Interviewer: The target is a FeoA-like domain protein from a Veillonellaceae bacterium: MEYGAIRGDILSDKLLVTALRPGDKAKVFALNVLNKQHLHKLAVFGILPGTEVEVLQVKPVYVLRIGHTDLALDQEIAQSITFIR

The starting binder is a nanobody: QVQLVESGGGLVQPGGSLRLSCAASGIVLSVYDVGWYRQAPGKQRELVARSTSGGSTTYADSVKGRFTISRDNDKSTVYLQMNSLKPEDTAVYYCNIRPGKLIGGSNVESWGQGTQVTVSS

The predicted pose of the binder on its target:
């Protein structure tokens, strides 16, 4: 849990995936994915709060690099993840 | 919509070779399954070769040993090396891609416009 990104000194550092562009790096802040199977797959690929990812593609699907693995997410799944820098 | 641009088709004599290319510029090909399909006049489109994002390849029996699918993920390009061509290989050849490592419900499939291969004596 990260408290330093909350109110006060900073406009939120929390980002929707739509604020990210190819080449951007960000850390996963929260996962609001209702489908348990999708959430499990995200966890298997290491997409958890605190994980650093690199955005490689935003159309037609999002592609994130996690370590040495590239993973595609449809727009609905990608938009259910929030990030911080 | 991903745009796929095939090239390398043409007229060739039996026994000849052609190399087809499919440029998928602007996408990260590493997460995609890629394939080549063909359709001869009056016939259904058929799979020729497929390469999964995990590195597995499969071929139609009619082309095994003669055709090789490959890809260059850094260049976002798919290839089909076609050797020992036969008149029966005459068809329009289509490049196809779809995400192979996808979380979510969308099955986003993209096709090229096709390139003609004609093998005749």
């Amino acid at each position: 849990m990260e408290y330093g990104a909350i109110r006060g000194d900073i406009l939120s550092d929390k980002l929707l995936v739509t604020a990210l562009r190819p080449g951007d790096k960000a850390k996963v802040f929260a996962l609001n994915v209702l489908n348990k199977q999708h959430l499990h797959k995200l966890a298997v690929f290491g997409i958890l709060p605190g994980t650093e990812v690199e955005v490689l593609q935003v159309k037609p699907v999002y592609v994130l690099r996690i370590g040495h693995t590239d993973l595609a997410l449809d727009q609905e799944i990608a938009q259910s993840i929030t990030f911080i820098r | 919509q991903v745009q796929l641009v095939e090239s390398g088709g043409g007229l060739v004599q039996p026994g000849g070779s052609l190399r087809l290319s499919c440029a998928a510029s602007g996408i990260v090909l590493s997460v995609y399954d890629v394939g080549w399909y063909r359709q001869a006049p009056g016939k259904q489109r058929e799979l020729v070769a497929r390469s999964t994002s995990g590195g597995s390849t499969t071929y139609a029996d009619s082309v095994k040993g003669r055709f090789t699918i490959s890809r260059d993920n850094d260049k976002s390009t798919v290839y089909l090396q076609m050797n020992s061509l036969k008149p029966e290989d005459t068809a329009v050849y289509y490049c196809n891609i779809r995400p192979g490592k996808l979380i979510g419900g969308s099955n986003v499939e993209s096709w090229g416009q096709g390139t003609q291969v004609t093998v005749s004596s």

Where do they meet?

Designer: Every structure and binding outcome here is a computed prediction, not a measurement. Numbering runs sequentially along each chain, without an antibody scheme. The target offers helix residues His38, Lys41, Leu42, Phe45 and Ile77, strand residues Leu56, Gln57, Val63 and Asp70 to Leu73, and loop residues Pro60, Val61 and Asp74. The binder's CDR1 lies around target Gln57 and Val63, while its CDR3 runs along target Ala72 to Asp74.

Interviewer: Binder Ile103 packs against target His38, Lys41, Leu42, Leu71, Leu73 and Ile77, and makes backbone hydrogen bonds with Ala72 and Asp74. Does I103T help or hurt?

Designer: It hurts predicted binding badly, and no reliable pose emerges. Threonine probably fills this largely hydrophobic pocket poorly and buries a hydroxyl. The start remains the working design.

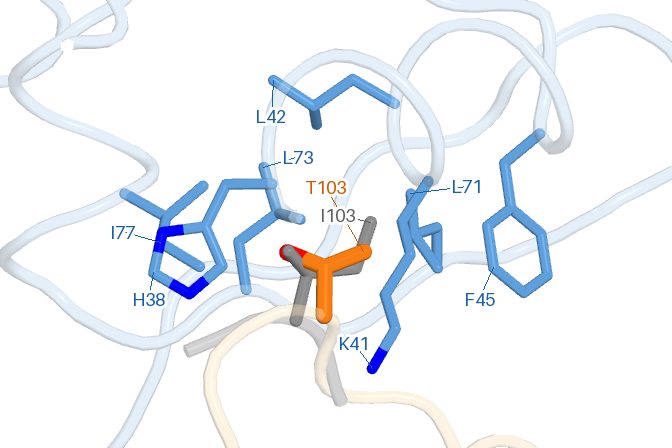
I103T beside target His38, Leu42, Leu71 and Leu73, with the old side chain gray, the new one orange and target residues blue. Here and below, any dashes link polar atoms that lie close in one sampled model; only those that persist from model to model count as bonds in the text.

Interviewer: Binder Gly104 only grazes target His38, Asp74 and Ile77. Which direction does binding move with G104Q?

Designer: Steeply downward in the prediction, with no dependable placement. The loop may need glycine's backbone freedom, or lack room for a side chain.

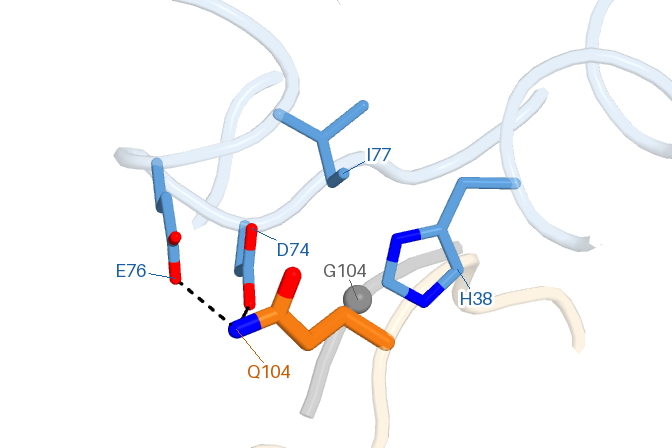
G104Q near target His38, Asp74 and Ile77.

Interviewer: Binder Ile27 touches target Gln57, Leu102 lies along target Ala72 to Asp74, and Ile103 fills the pocket. Would I27Y/L102W/I103Y make the complex more or less stable?

Designer: Much less stable, as modelled. Tyr27 moves to target Pro60, and Trp102 to Lys41 and Phe45. Tyr103 lies outside the pocket and loses both backbone bonds. Extra bulk plausibly displaces the loop, though the blame can't be divided.

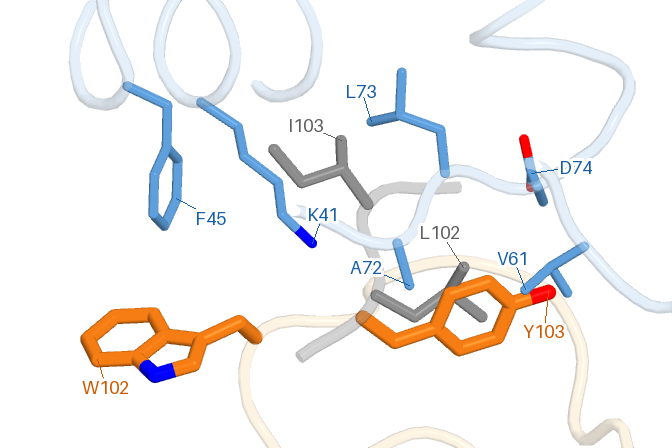
I103Y and L102W, with the old binder laid onto the new pose, near target Lys41, Phe45, Val61 and Ala72.

Interviewer: Binder Lys101 pairs its backbone with target Ala72, and Asn107 has no lasting contact. Does the K101N/N107R variant gain or lose affinity?

Designer: Neither; predicted affinity is about unchanged. Asn101 keeps the backbone bond, which needs no particular side chain, and Arg107 finds no steady partner. The starting design stays.

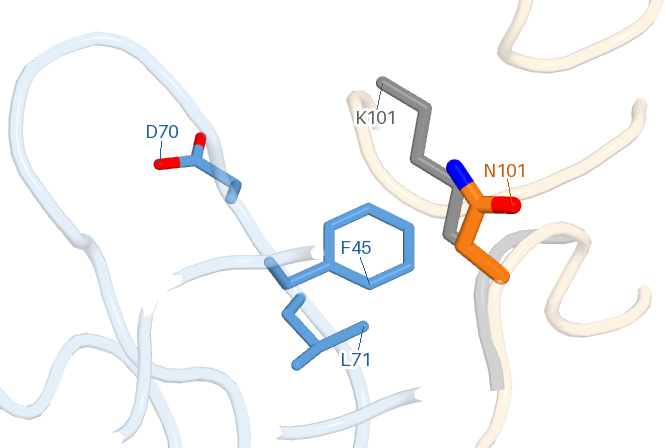
K101N near target Phe45, Asp70 and Leu71.

Interviewer: Binder Ser30 hydrogen-bonds to target Asp70, and Gly104 skims the pocket's edge. Characterise the effect of S30A/G104S.

Designer: Strongly unfavourable in the prediction, leaving no credible pose. Alanine removes the bonding hydroxyl, but the earlier result at 104 makes losing glycine a suspect too.

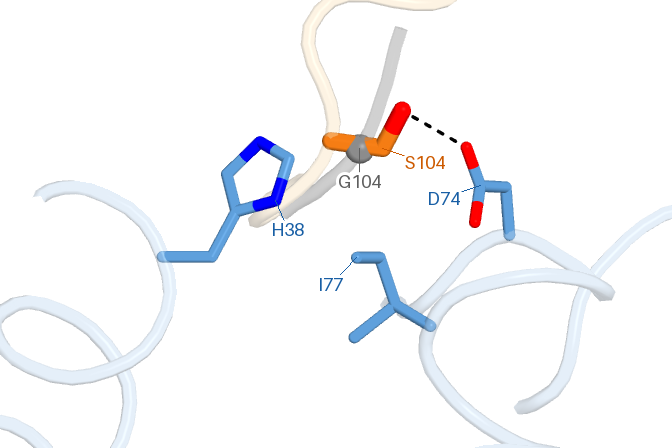
G104S near target His38, Asp74 and Ile77.

Interviewer: Binder Leu102 rests on target Ala72, Leu73 and Asp74. Does L102Y alone help or hurt?

Designer: It helps predicted binding, and this becomes the working design. Tyrosine keeps those contacts, and binder Val108 now reaches target Val61. The flat ring may cover the strand better and settle the neighbouring loop.

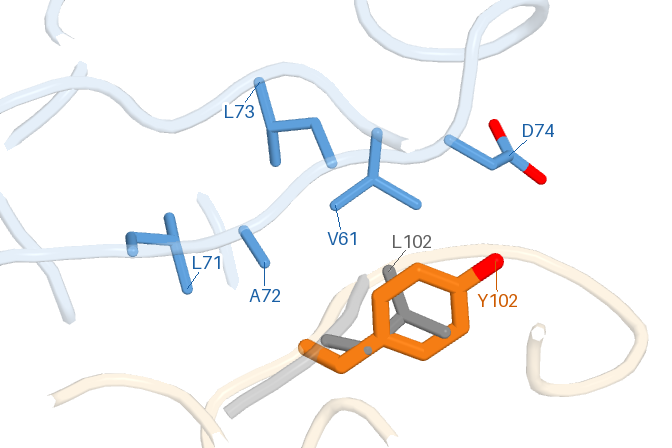
L102Y beside target Val61, Ala72, Leu73 and Asp74.

Interviewer: Binder Thr58, in CDR2, has no steady contact, Lys101 bonds to target Ala72, and Ile103 occupies the pocket. Which way does binding move with T58N/K101T/I103V?

Designer: Upward, by prediction, so all three join the working design. Thr101 keeps the backbone bond and adds packing against target Phe45 and Leu71, which may suit its short, branched side chain. Val103 retains all of isoleucine's partners. It has threonine's shape without the hydroxyl, suggesting polarity was the trouble with I103T. Asn58 stays out of contact, and no edit can be credited alone.

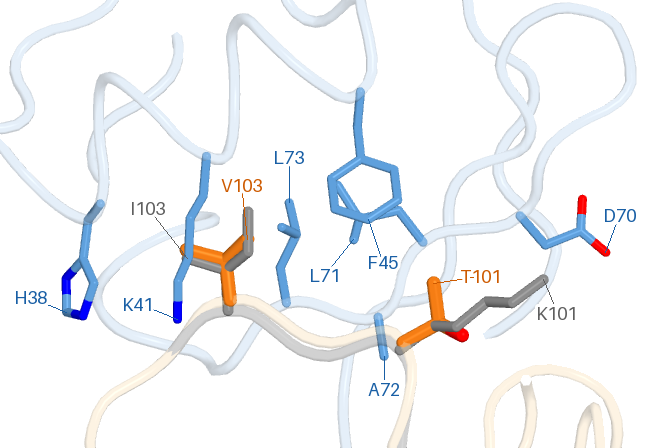
I103V and K101T among target His38, Phe45, Leu71 and Leu73.

Interviewer: Binder Val108 sits against target Pro60 and Val61. Would the complex be more or less stable with V108Y?

Designer: Far less stable, as computed. Tyr108 keeps target Pro60 but loses Val61. The ring is probably too large to nestle where valine does.

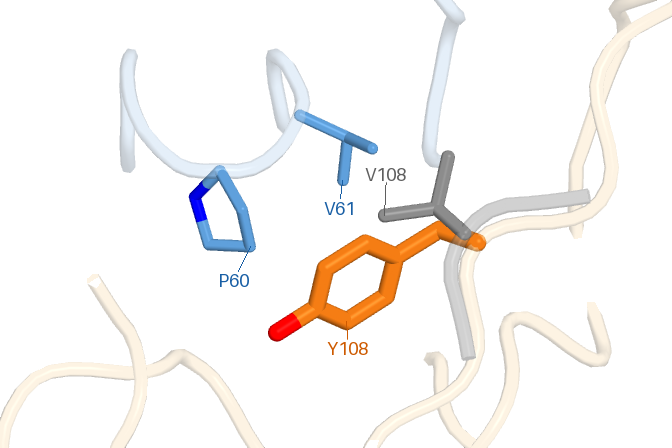
V108Y beside target Pro60 and Val61.

Interviewer: Binder Ser30 now just brushes target Asp70, Tyr32 hydrogen-bonds to target Gln57, and Tyr102 covers target Ala72 to Asp74. Does S30R/Y32E/Y102H gain or lose affinity?

Designer: It loses a great deal of predicted affinity. Arg30 lands near the like charge of target Arg65, Glu32 loses the Gln57 bond, and His102 keeps only Ala72. Binder Val2 and Val28 shed contacts too. Despite new contacts from binder Thr101 and Val103, repulsion and a loosened CDR1 plausibly dominate.

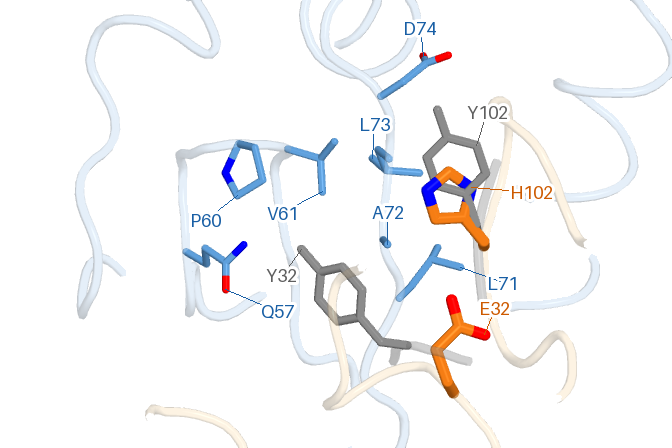
Y102H and Y32E near target Gln57, Ala72 and Asp74.

Interviewer: Binder Val28 packs on target Leu56, Gln57 and Val63, with a backbone bond to Gln57, while Gly104 hardly touches anything. How would you characterise V28S/G104Q?

Designer: Very unfavourable for predicted binding, with no trustworthy pose. Serine would give up hydrophobic packing, but G104Q is damaging alone, so the cost of V28S is unknown.

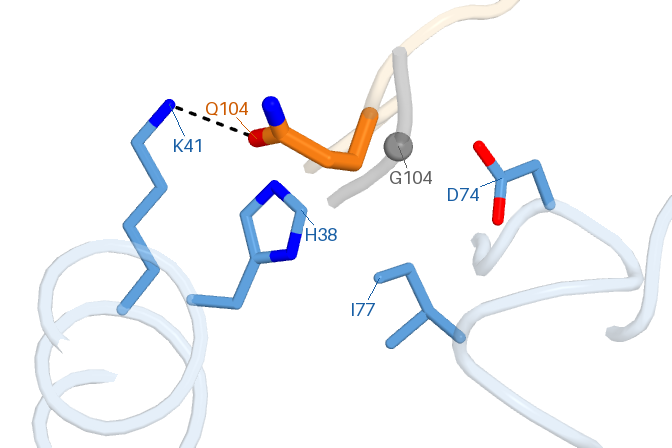
G104Q near target His38, Lys41, Asp74 and Ile77.

Interviewer: Binder Tyr102 lies along target Ala72 to Asp74, and Gly104 borders the pocket. Does Y102R/G104L help or hurt?

Designer: It hurts heavily in the prediction. The loop appears to slip by one residue: Leu104 takes over much of the pocket and the backbone bonds to target Ala72 and Asp74, while Arg102 moves to Phe45 and Thr69. Binder Thr101 loses its packing and Tyr32 its hydrogen bond, so filling the pocket seems insufficient when the neighbours are displaced.

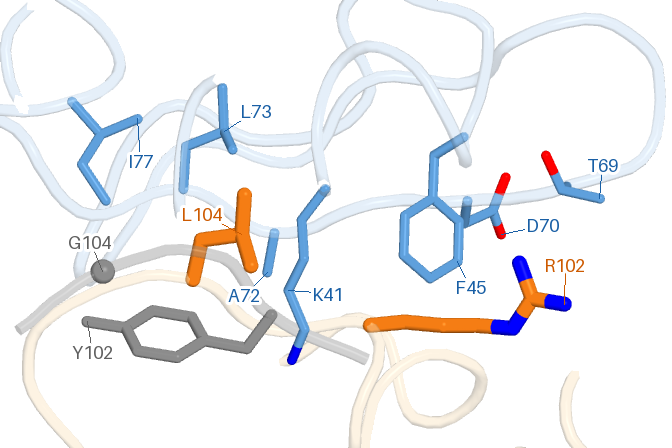
G104L and Y102R among target Lys41, Phe45, Ala72 and Leu73.

Interviewer: Binder Ser30 scarcely reaches target Asp70, and Asn107 has no regular partner. Which direction does binding move with S30G/N107R?

Designer: Upward, as predicted, and both enter the working design. Neither new residue makes a steady contact, though binder Ser106 gains a backbone hydrogen bond to target Asp74. The loops may settle differently, but the contacts don't show which edit matters or why.

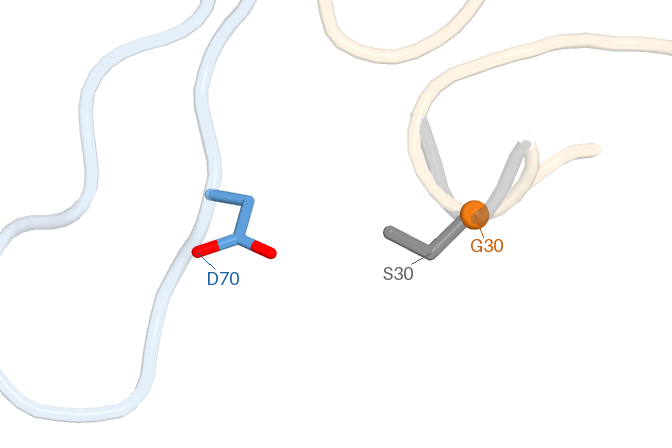
S30G near target Asp70.

Interviewer: In this design, binder Gly104 still only skirts target His38, Asp74 and Ile77. Would G104Q leave the complex more or less stable?

Designer: Much less stable in the model, again without a convincing pose. The intervening edits don't rescue it, which suggests a local constraint on the loop's shape.

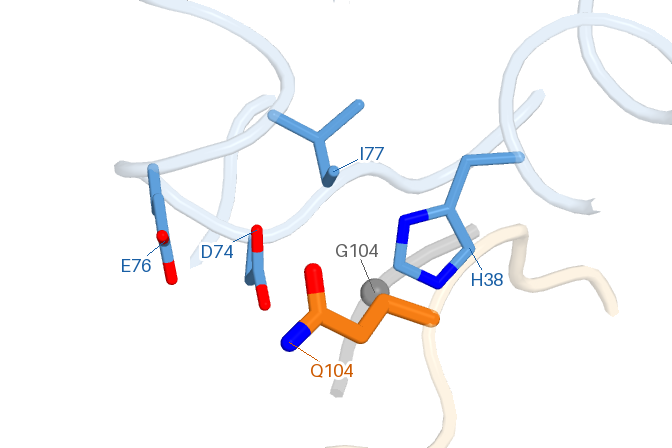
G104Q beside target His38, Asp74, Glu76 and Ile77.

Interviewer: Binder Pro99 touches target Val61, Thr101 contacts target Phe45, Leu71 and Ala72, and Gly105 makes a backbone bond to target Asp74. Does P99R/T101I/G105M gain or lose affinity?

Designer: Predicted affinity falls sharply, and no pose is reliable. Replacing both a proline and a glycine could reshape CDR3, and isoleucine might crowd its site. These effects can't be separated.

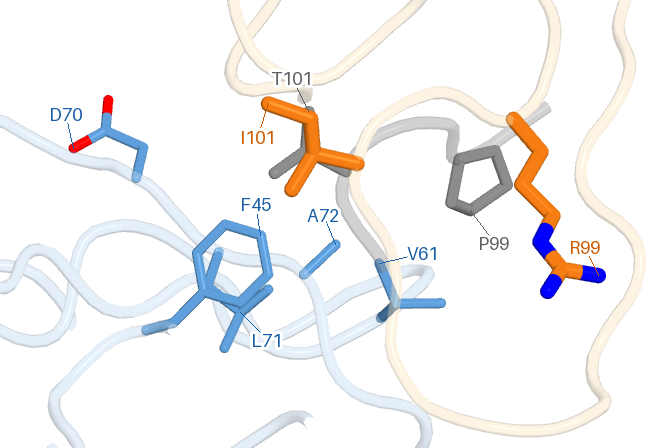
T101I and P99R near target Phe45, Val61 and Leu71.

Interviewer: Binder Tyr32 bonds to target Gln57, and Thr101 packs against target Phe45 and Leu71. Characterise Y32K/T101S.

Designer: Predicted binding suffers severely, with no dependable pose. Lysine may not reproduce tyrosine's hydrogen bond, and serine lacks threonine's methyl group. Either loss could contribute.

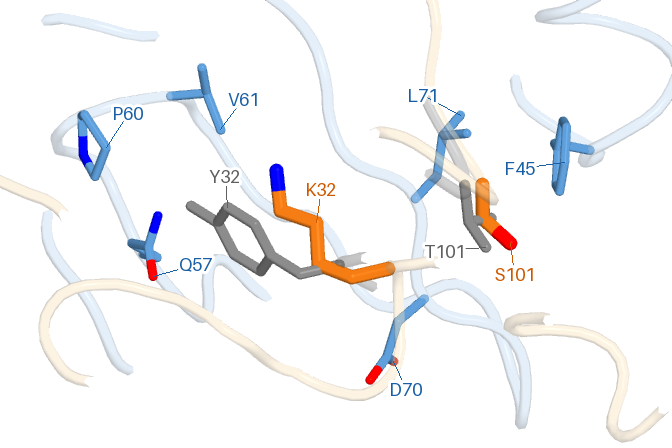
T101S and Y32K near target Phe45, Gln57 and Leu71.

Interviewer: Binder Thr101 lies against target Phe45 and Leu71, with Val103 in the adjoining pocket. Does T101K/V103L help or hurt?

Designer: It hurts predicted binding greatly. The backbone bonds survive, but both residues lose target Leu71, and binder Val28, Val31 and Pro99 lose contacts elsewhere. Lysine is tolerated at 101 in earlier designs, so I suspect leucine, which branches farther from the backbone than valine or isoleucine. That edit isn't isolated, though.

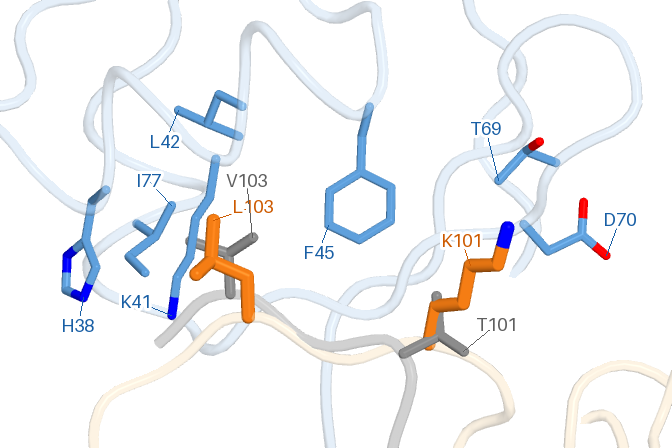
V103L and T101K among target His38, Leu42, Phe45 and Ile77.

Interviewer: Which design comes out best overall?

Designer: The working design carrying S30G/T58N/K101T/L102Y/I103V/N107R. Its predicted binding is far better than the start's, with a confidently modelled interface: QVQLVESGGGLVQPGGSLRLSCAASGIVLGVYDVGWYRQAPGKQRELVARSTSGGSTNYADSVKGRFTISRDNDKSTVYLQMNSLKPEDTAVYYCNIRPGTYVGGSRVESWGQGTQVTVSS

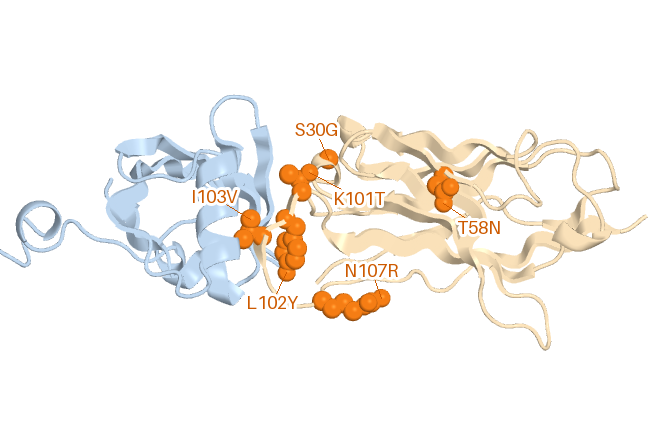
The final complex, with the target pale blue, the binder pale orange and side chains that differ from the start as orange spheres.

Interviewer: What does this target want from a binder?

Designer: The predictions favor a CDR3 that pairs its backbone with target Ala72 and Asp74 and puts a hydrophobic, beta-branched residue, valine or isoleucine, at binder 103. Around that anchor, they favor tyrosine at 102 over the target strand, glycine at 104 and a compact valine at 108 against target Pro60 and Val61. Threonine at 101 adds packing on target Phe45 and Leu71, though its separate contribution is unknown.

In CDR1, the best design keeps Val28 and Val31 against target Val63 and Tyr32 bonded to target Gln57. The evidence for keeping binder Val28, Tyr32, Pro99 and Gly105 is weaker, since they change only in combinations.

The predictions argue against a polar residue at binder 103, any side chain tried at 104 and a bulky ring at 108. More tentatively, they also disfavor leucine or tyrosine at 103 and positive charge at binder 30, near target Arg65.